Nanobody design against a Streptomyces bulb-type lectin domain

The target was a bulb-type lectin domain-containing protein from an unclassified Streptomyces, possibly just one domain of it.

Target sequence: MLGVGEYLTSPSGRNTLIMQTDGNLVAYVPGRPVWASGTNIAGTVLWMQNDGNLVLVAPGNRPIWATGTSGSGAYLQMQNDANVVVYRNGVPRWASNTAGR

Starting nanobody, numbered sequentially along the chain: EVQLVESGGGVVQPGGSLRLSCAASGSVDILLYMAWYRQAPGKQRELVALITSEGLTESADSVKGRFTISRVNAKDTVYLQMNSLRPEDTALYYCYMFGIDLGLAVDYWGQGTLVTVSS

Backbone model:
């Protein structure tokens, strides 16, 4: 779970995925944003659920965005190449498709 | 709110050295990194070097081995030591800070300091 105002960094520290207080999940490279969920409900948090779905949940336990991914053991990575990826067993299941940006 | 003030730019002959400084006034809740960018006339602004709050560094390939970014632990002051300068290093050099305030991404740019390397 990534709570309000919390973030992940890529291993080098270059890139940042932020669960912002405005409810937007945004990936940044140095100097600019490269991807956003486009969500805008304040208090929204990010869950990597046990069923393999990556979900943005607004206050009141209300899902407002999801990857639609499945399979236990899925995990989210913010990568050095600027891609945001949901993996399961080392296989990408969803990506922001921002590699190289 | 943060203000970044660069200093140390000037005119130098090829092969020379300069040290740029960037002093930050103010702070962010969470500092993620500081960096130096440069922009030569007619070119896009490019990242030169970056240092994270944890001390990890990265440099552009064009300056590796010649430029070193460093940070003073007590304050958010960064330096760029530039050695073996070449005419192609001529540019306006900008300090940059990226961080988080009140759970939102924020960034700040300095006004820039001019470096001219002339033969």
């Amino acid at each position: 779970m990534l709570g309000v105002g919390e973030y992940l960094t890529s291993p080098s520290g270059r890139n940042t995925l932020i669960m912002q207080t405005d409810g937007n999940l945004v990936a940044y490279v140095p100097g600019r944003p490269v991807w956003a969920s486009g969500t805008n409900i304040a208090g929204t948090v990010l869950w990597m659920q046990n069923d393999g779905n990556l979900v943005l949940v607004a206050p009141g336990n209300r899902p407002i965005w999801a990857t639609g991914t499945s399979g236990s053991g899925a995990y989210l990575q913010m990568q050095n190449d600027a891609n945001v990826v949901v993996y399961r067993n080392g296989v990408p299941r969803w990506a922001s498709n921002t590699a190289g940006r | 709110e943060v203000q970044l003030v660069e200093s140390g730019g000037g005119v130098v002959q090829p092969g020379g050295s300069l040290r740029l400084s960037c002093a930050a006034s103010g702070s962010v809740d969470i500092l993620l990194y500081m960096a130096w960018y440069r922009q030569a006339p007619g070119k896009q602004r490019e990242l030169v070097a970056l240092i994270t709050s944890e001390g990890l560094t990265e440099s552009a390939d064009s300056v590796k081995g010649r430029f070193t970014i460093s940070r003073v632990n007590a304050k958010d002051t960064v330096y760029l030591q530039m050695n073996s300068l070449r005419p192609e290093d001529t540019a306006l050099y900008y300090c940059y800070m990226f961080g988080i305030d009140l759970g939102l991404a924020v960034d700040y740019w300095g006004q820039g300091t001019l470096v001219t390397v002339s033969s």

All structures, and whether a swap strengthened, weakened or preserved binding, were computed rather than measured.

In round one, should the binder carry Asp107Glu, its affinity was predicted to fall below that of the parent sequence, the best design so far. Asp107, in CDR3, had only grazed the target's Gly31. The longer glutamate brushed target Tyr28, Gly31, Arg32 and Pro33 without settling against any, while binder Phe98 gained contact with target Thr16. These contacts did not explain the decline, and the swap was dropped.

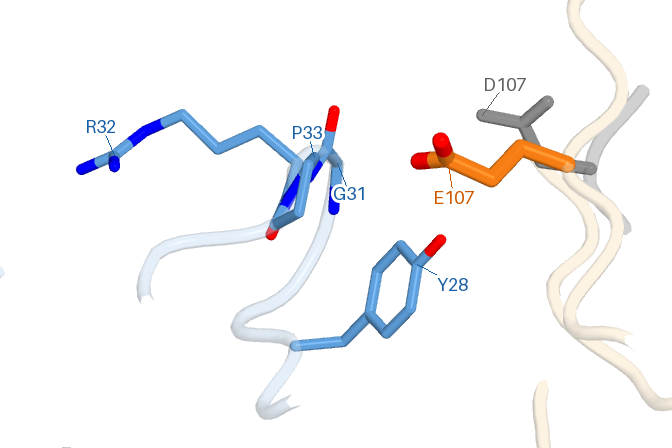
Asp107Glu near target Tyr28, Gly31, Arg32 and Pro33, with the old side chain gray, the new one orange and target residues blue. The close-ups each come from a single predicted structure, whose polar contacts are dashed; the text counts only contacts that most of the models share.

Round two paired Gly103Ile with Asp107Ser, both in CDR3. Judged against the parent sequence, the variant's predicted hold was far looser. Gly103 had formed a backbone-to-backbone hydrogen bond with target Thr21, but the variant could not be placed reliably on the target. A branched side chain may have disturbed that close approach, though the two swaps could not be separated. Neither was kept.

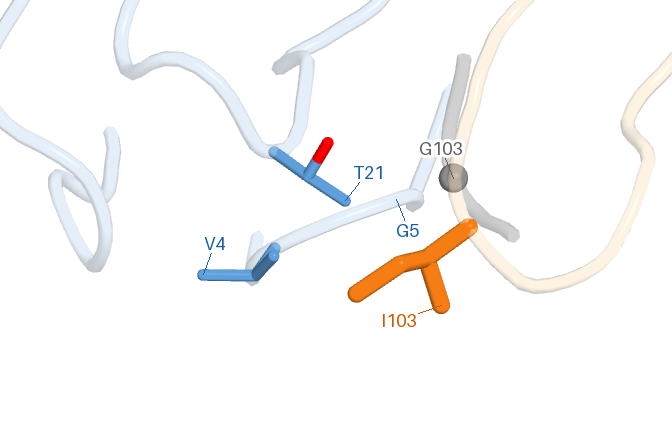
Gly103Ile near target Val4, Gly5 and Thr21.

Round three tried Asp107Ile, which the model said greatly weakened the interface. A small charged residue at the edge of target Gly31 became a hydrophobic one, and no dependable bound structure emerged. The position may have preferred a polar side chain, but there were no new contacts to inspect. Asp107 stayed.

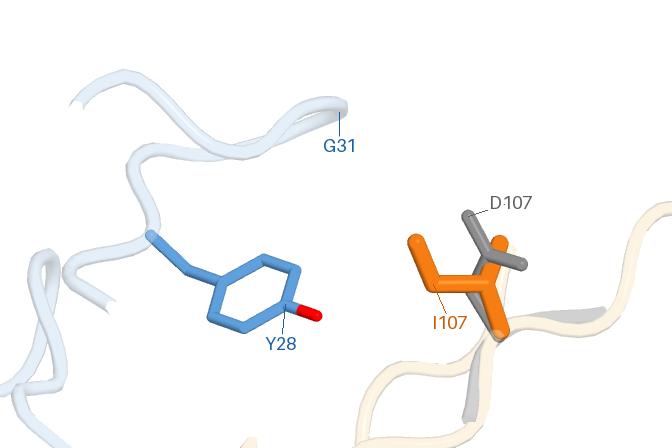
Asp107Ile near target Tyr28 and Gly31.

In round four, the binder with Gly103His was a weaker predicted hit than the parent sequence. Its placement on the target was also uncertain. Glycine allows backbone angles and close approaches that other residues resist, and the hydrogen bond to target Thr21 may have depended on these. Gly103 was retained.

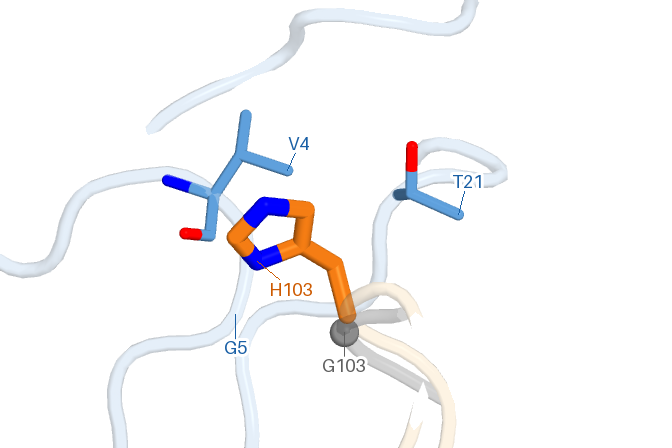
Gly103His near target Val4, Gly5 and Thr21.

Round five tested Ala105Gly in CDR3, and this raised predicted affinity. The alanine had rested against target Tyr28, whereas the glycine made a backbone hydrogen bond to target Gln20. Removing the methyl group probably let the loop settle where its main chain could do the binding. This variant became the parent sequence.

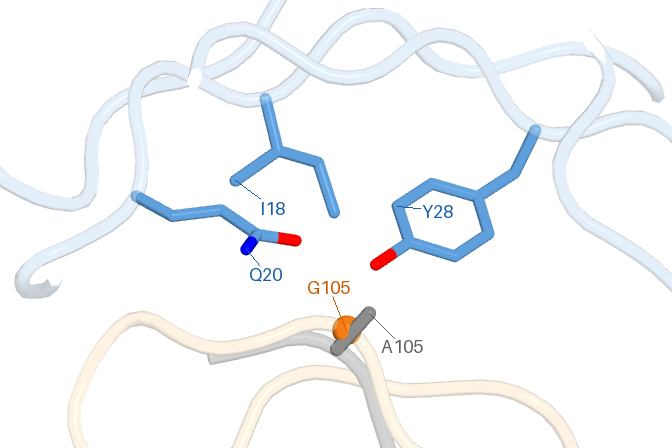
Ala105Gly near target Ile18, Gln20 and Tyr28.

In round six, with Ile30Arg in CDR1, the binder's affinity was expected to fall. Isoleucine had lain against target Tyr7, and arginine kept that contact while adding a hydrogen bond to the same residue. The extra bond perhaps did not repay the cost of confining a long, charged side chain beside the ring. Ile30 stayed.

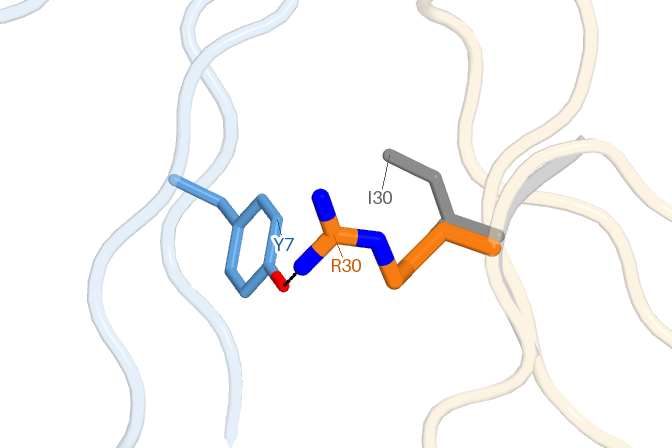
Ile30Arg beside target Tyr7.

Round seven repeated Asp107Glu, now alongside Gly105. Judged against the parent sequence, its modelled hold was looser. Where aspartate had skimmed target Gly31, glutamate hydrogen-bonded to the backbone of target Arg32, and binder Phe98 again reached target Thr16. The added contacts gave no obvious reason for the loss, and the swap was not carried forward.

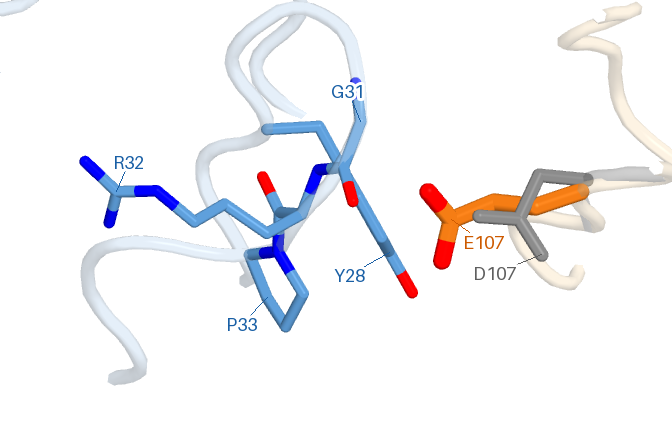
Asp107Glu near target Tyr28, Gly31, Arg32 and Pro33.

Round eight combined Tyr33Asp, in CDR1, with Asp107Glu, and the model said the pair strengthened the interface. Tyr33 had sat against target Pro30, while Asp33 only brushed it and the target's Gly13 and Arg14. Glu107 lay against target Tyr28 and Arg32 and hydrogen-bonded to the Arg32 backbone. Elsewhere, binder Tyr96 met target Pro30, binder Phe98 met target Thr16, and binder Gly105 added a backbone hydrogen bond to target Tyr28. The binder's Ile30, Leu32 and Tyr37 lost their packing with target Tyr7, Thr16 and Pro30, respectively.

Asp107Glu alone had just fared worse on the same parent sequence, so removing the large ring at position 33 may have let CDR3 seat differently. Tyr33Asp was never tested alone, however, and the gain could be credited only to the pair. Both swaps entered the parent sequence.

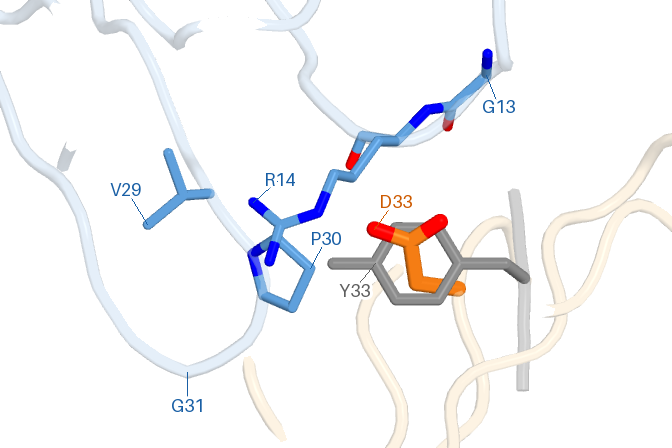
Tyr33Asp near target Gly13, Arg14, Val29, Pro30 and Gly31.

In round nine, the binder with Leu32Phe in CDR1 was a much weaker predicted hit. Leucine had touched target Tyr7; phenylalanine touched both Tyr7 and Thr16, and binder Ile30 regained Tyr7. In CDR2, however, Leu50 and Thr52 lost contact with the target's Arg14 and Gly13, respectively. The larger ring may have tilted the binder away from that target loop. Leu32 was retained.

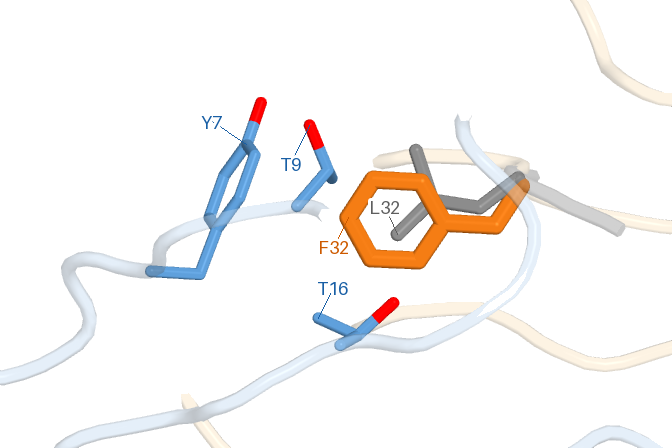
Leu32Phe near target Tyr7, Thr9 and Thr16.

Round ten tested Leu56Gly in CDR2, which left predicted affinity about unchanged. Leucine had leaned on target Ser12, while glycine made no lasting contact, and binder Leu50 lost touch with target Arg14. A hydrophobic side chain against a small polar loop residue apparently contributed little. The parent sequence kept Leu56.

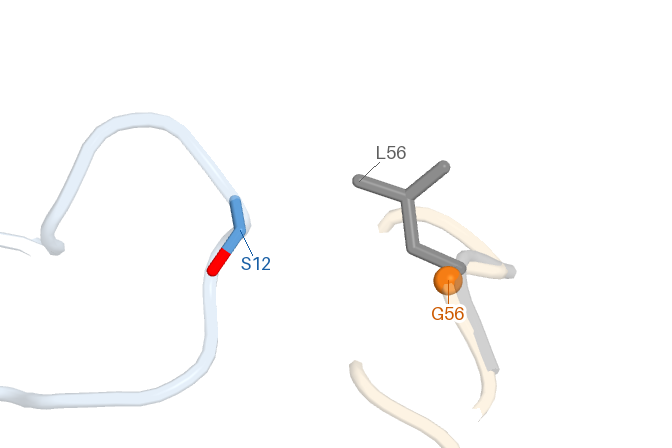
Leu56Gly beside target Ser12.

In round eleven, should the binder carry Asp33Leu, its affinity was predicted to rise. Leucine settled against target Pro30, which aspartate had only skirted, and the binder's Ile30 and Leu32 recovered their contacts with target Tyr7 and Thr16, respectively. A medium-sized aliphatic side chain seemed to suit the nonpolar proline ring without bringing back the bulk of tyrosine. Leu33 joined the parent sequence.

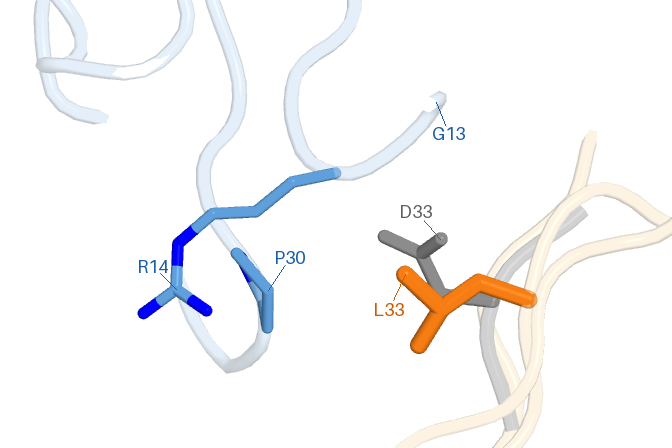
Asp33Leu near target Gly13, Arg14 and Pro30.

Round twelve tried Glu107Ile. Judged against the parent sequence, the variant's computed hold was looser. Isoleucine kept the contact with target Tyr28 and also lay against Arg32, but it could not make glutamate's hydrogen bond to the Arg32 backbone. Nonpolar contact apparently did not replace that bond in this setting, and Glu107 stayed.

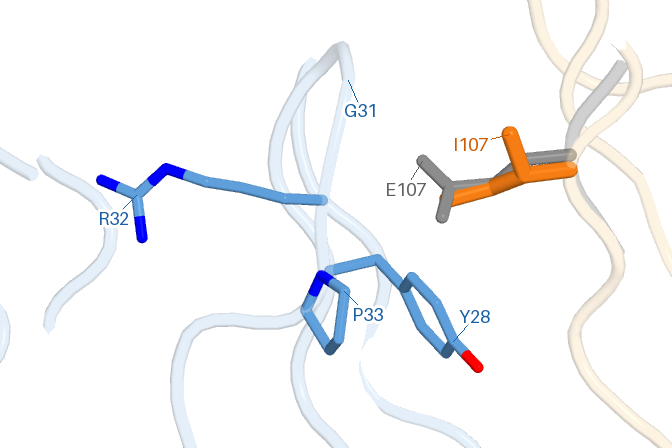
Glu107Ile near target Tyr28, Gly31, Arg32 and Pro33.

Round thirteen tested Gly105Ser, which the model said greatly weakened the interface. The glycine backbone had hydrogen-bonded to target Gln20 and Tyr28. Serine still bonded to Gln20 but merely rested against Tyr28, much as alanine had. Even a small side chain seemed to keep the main chain from its close fit, so Gly105 was retained.

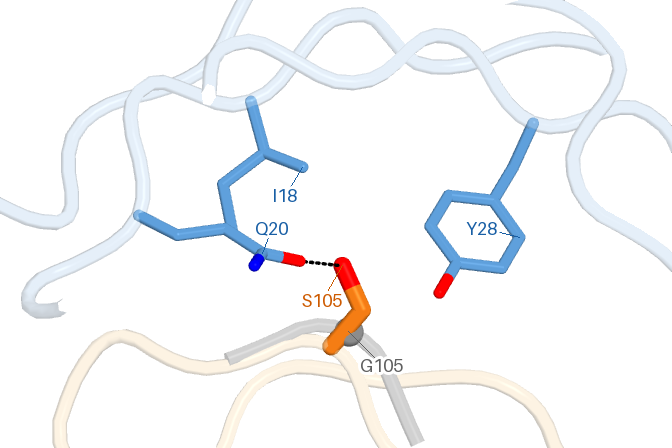
Gly105Ser near target Ile18, Gln20 and Tyr28.

In round fourteen, the binder with Glu107Asp was a weaker predicted hit than the parent sequence. The shorter side chain gave up the Tyr28 contact and the bond to the Arg32 backbone, only grazing the target's Gly31 and Arg32. With the charge unchanged, reach was the likely difference. Glutamate had fared worse than aspartate alongside Tyr33 but better alongside Leu33, so its value appeared to depend on the surrounding design. Glu107 stayed.

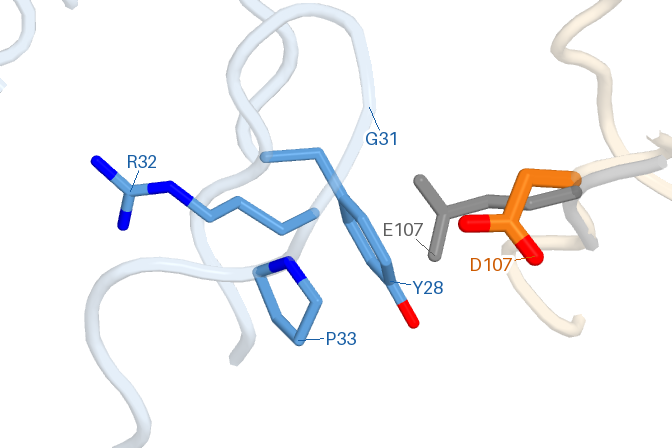
Glu107Asp near target Tyr28, Gly31, Arg32 and Pro33.

Round fifteen tested Thr52Ser in CDR2, and predicted affinity stayed about the same. Both side chains sat against target Gly13, suggesting that threonine's extra methyl group mattered little there. The parent sequence kept Thr52.

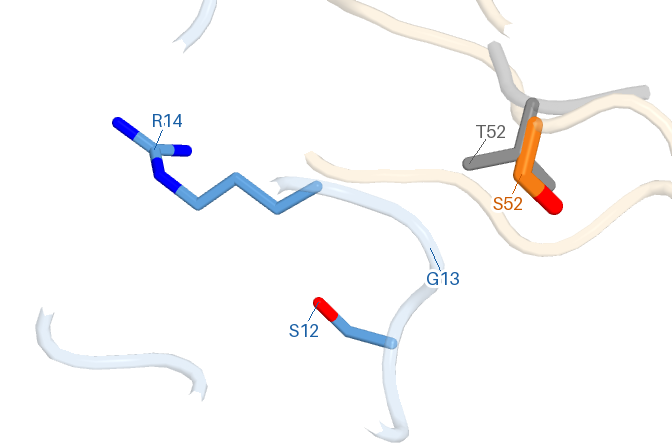
Thr52Ser near target Ser12, Gly13 and Arg14.

In round sixteen, with Gly105Asp, the binder's affinity was expected to fall sharply. In place of glycine's backbone bonds to target Gln20 and Tyr28, there was no trustworthy binding arrangement. A site that had disfavored alanine and serine probably had no room for a larger, charged group. The swap was discarded.

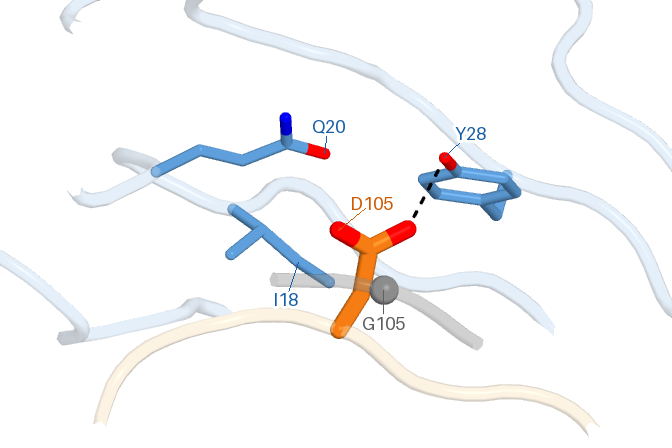
Gly105Asp near target Ile18, Gln20 and Tyr28.

Round seventeen tried Leu33Phe. Judged against the parent sequence, its predicted hold was far looser. Phenylalanine met target Pro30 as leucine had, but binder Leu56 lost target Ser12, binder Tyr96 lost Pro30, and binder Gly105 lost its backbone bond to target Tyr28. Those last two contacts had appeared in the round that removed Tyr33, supporting the inference that an aromatic ring here hindered the seating of CDR3. Leu33 stayed.

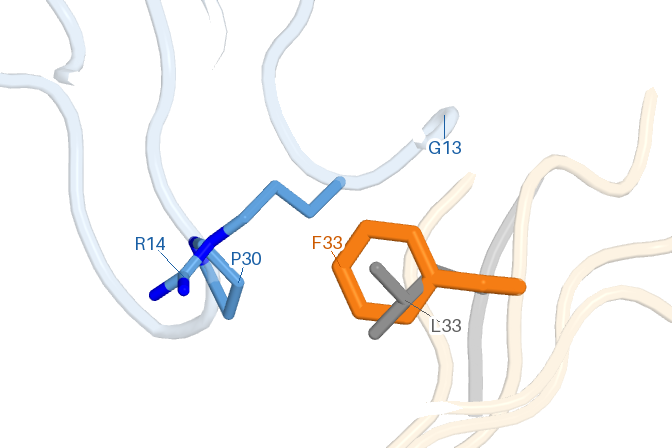
Leu33Phe near target Gly13, Arg14 and Pro30.

Round eighteen tested Leu102Phe in CDR3, which the model said left the interface essentially intact. Both residues hydrogen-bonded to target Thr21 through their backbone, so the side chain probably had little part in binding. Leu102 was retained.

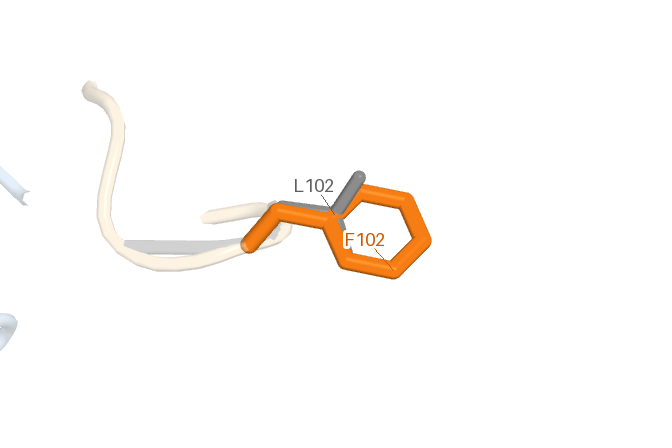
Leu102Phe, with no target residue close enough to be drawn.

In round nineteen, the binder with Leu56Ala and Gly105Asp was a much weaker predicted hit than the parent sequence. Leu56 had touched target Ser12 and Gly105 had bonded to target Gln20 and Tyr28, but the variant's position on the target could not be established. Gly105Asp had been similarly damaging alone, whereas removing the side chain at 56 had earlier been tolerated, making the aspartate the likely cause. Neither swap was kept.

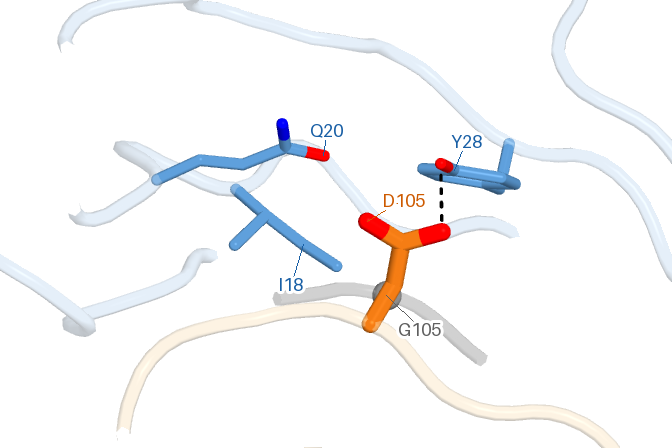
Gly105Asp near target Ile18, Gln20 and Tyr28.

The best design was the parent sequence from round eleven, which differed from the start by Tyr33Leu, Ala105Gly and Asp107Glu. It was predicted to bind far better than the starting nanobody, and its interface was modelled with confidence.

Final nanobody sequence: EVQLVESGGGVVQPGGSLRLSCAASGSVDILLLMAWYRQAPGKQRELVALITSEGLTESADSVKGRFTISRVNAKDTVYLQMNSLRPEDTALYYCYMFGIDLGLGVEYWGQGTLVTVSS

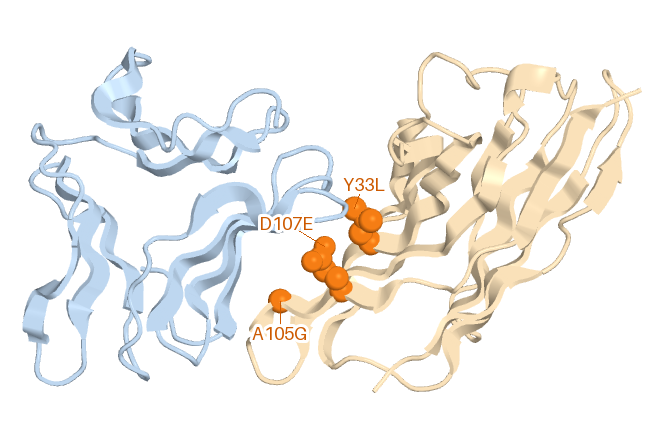
The final complex, with the target pale blue, the binder pale orange and side chains that differ from the start shown as orange spheres.

Overall, the predictions favored a CDR3 that brought its main chain close to the target. That meant glycine at binder position 103, against target Thr21, and at 105, against target Gln20 and Tyr28; every side chain tried at either position fared worse. At 33 they favored leucine against target Pro30 over a charged or aromatic residue. With that leucine in place, they favored glutamate at 107, long enough to reach target Tyr28 and able to bond to the Arg32 backbone. Around target Tyr7 and Thr16, they favored the aliphatic Ile30 and Leu32 over arginine and phenylalanine, respectively.

The modelled interface also rested on binder positions that were never varied. Tyr37 and Tyr96 engaged target Pro30 and Gly31, Leu50 met Pro30, and Glu58 formed a salt bridge with target Arg14. Phe98 lay against target Thr16 and Tyr28, Ile100 against Tyr7 and Ile18, and Leu104 against Gln20 and Asp22. Binder positions 52, 56 and 102 each tolerated the single swap tried there. The predictions argued chiefly against adding side chains at the two CDR3 glycines and against aromatic bulk at 32 and 33, where a good local fit came with lost contacts elsewhere.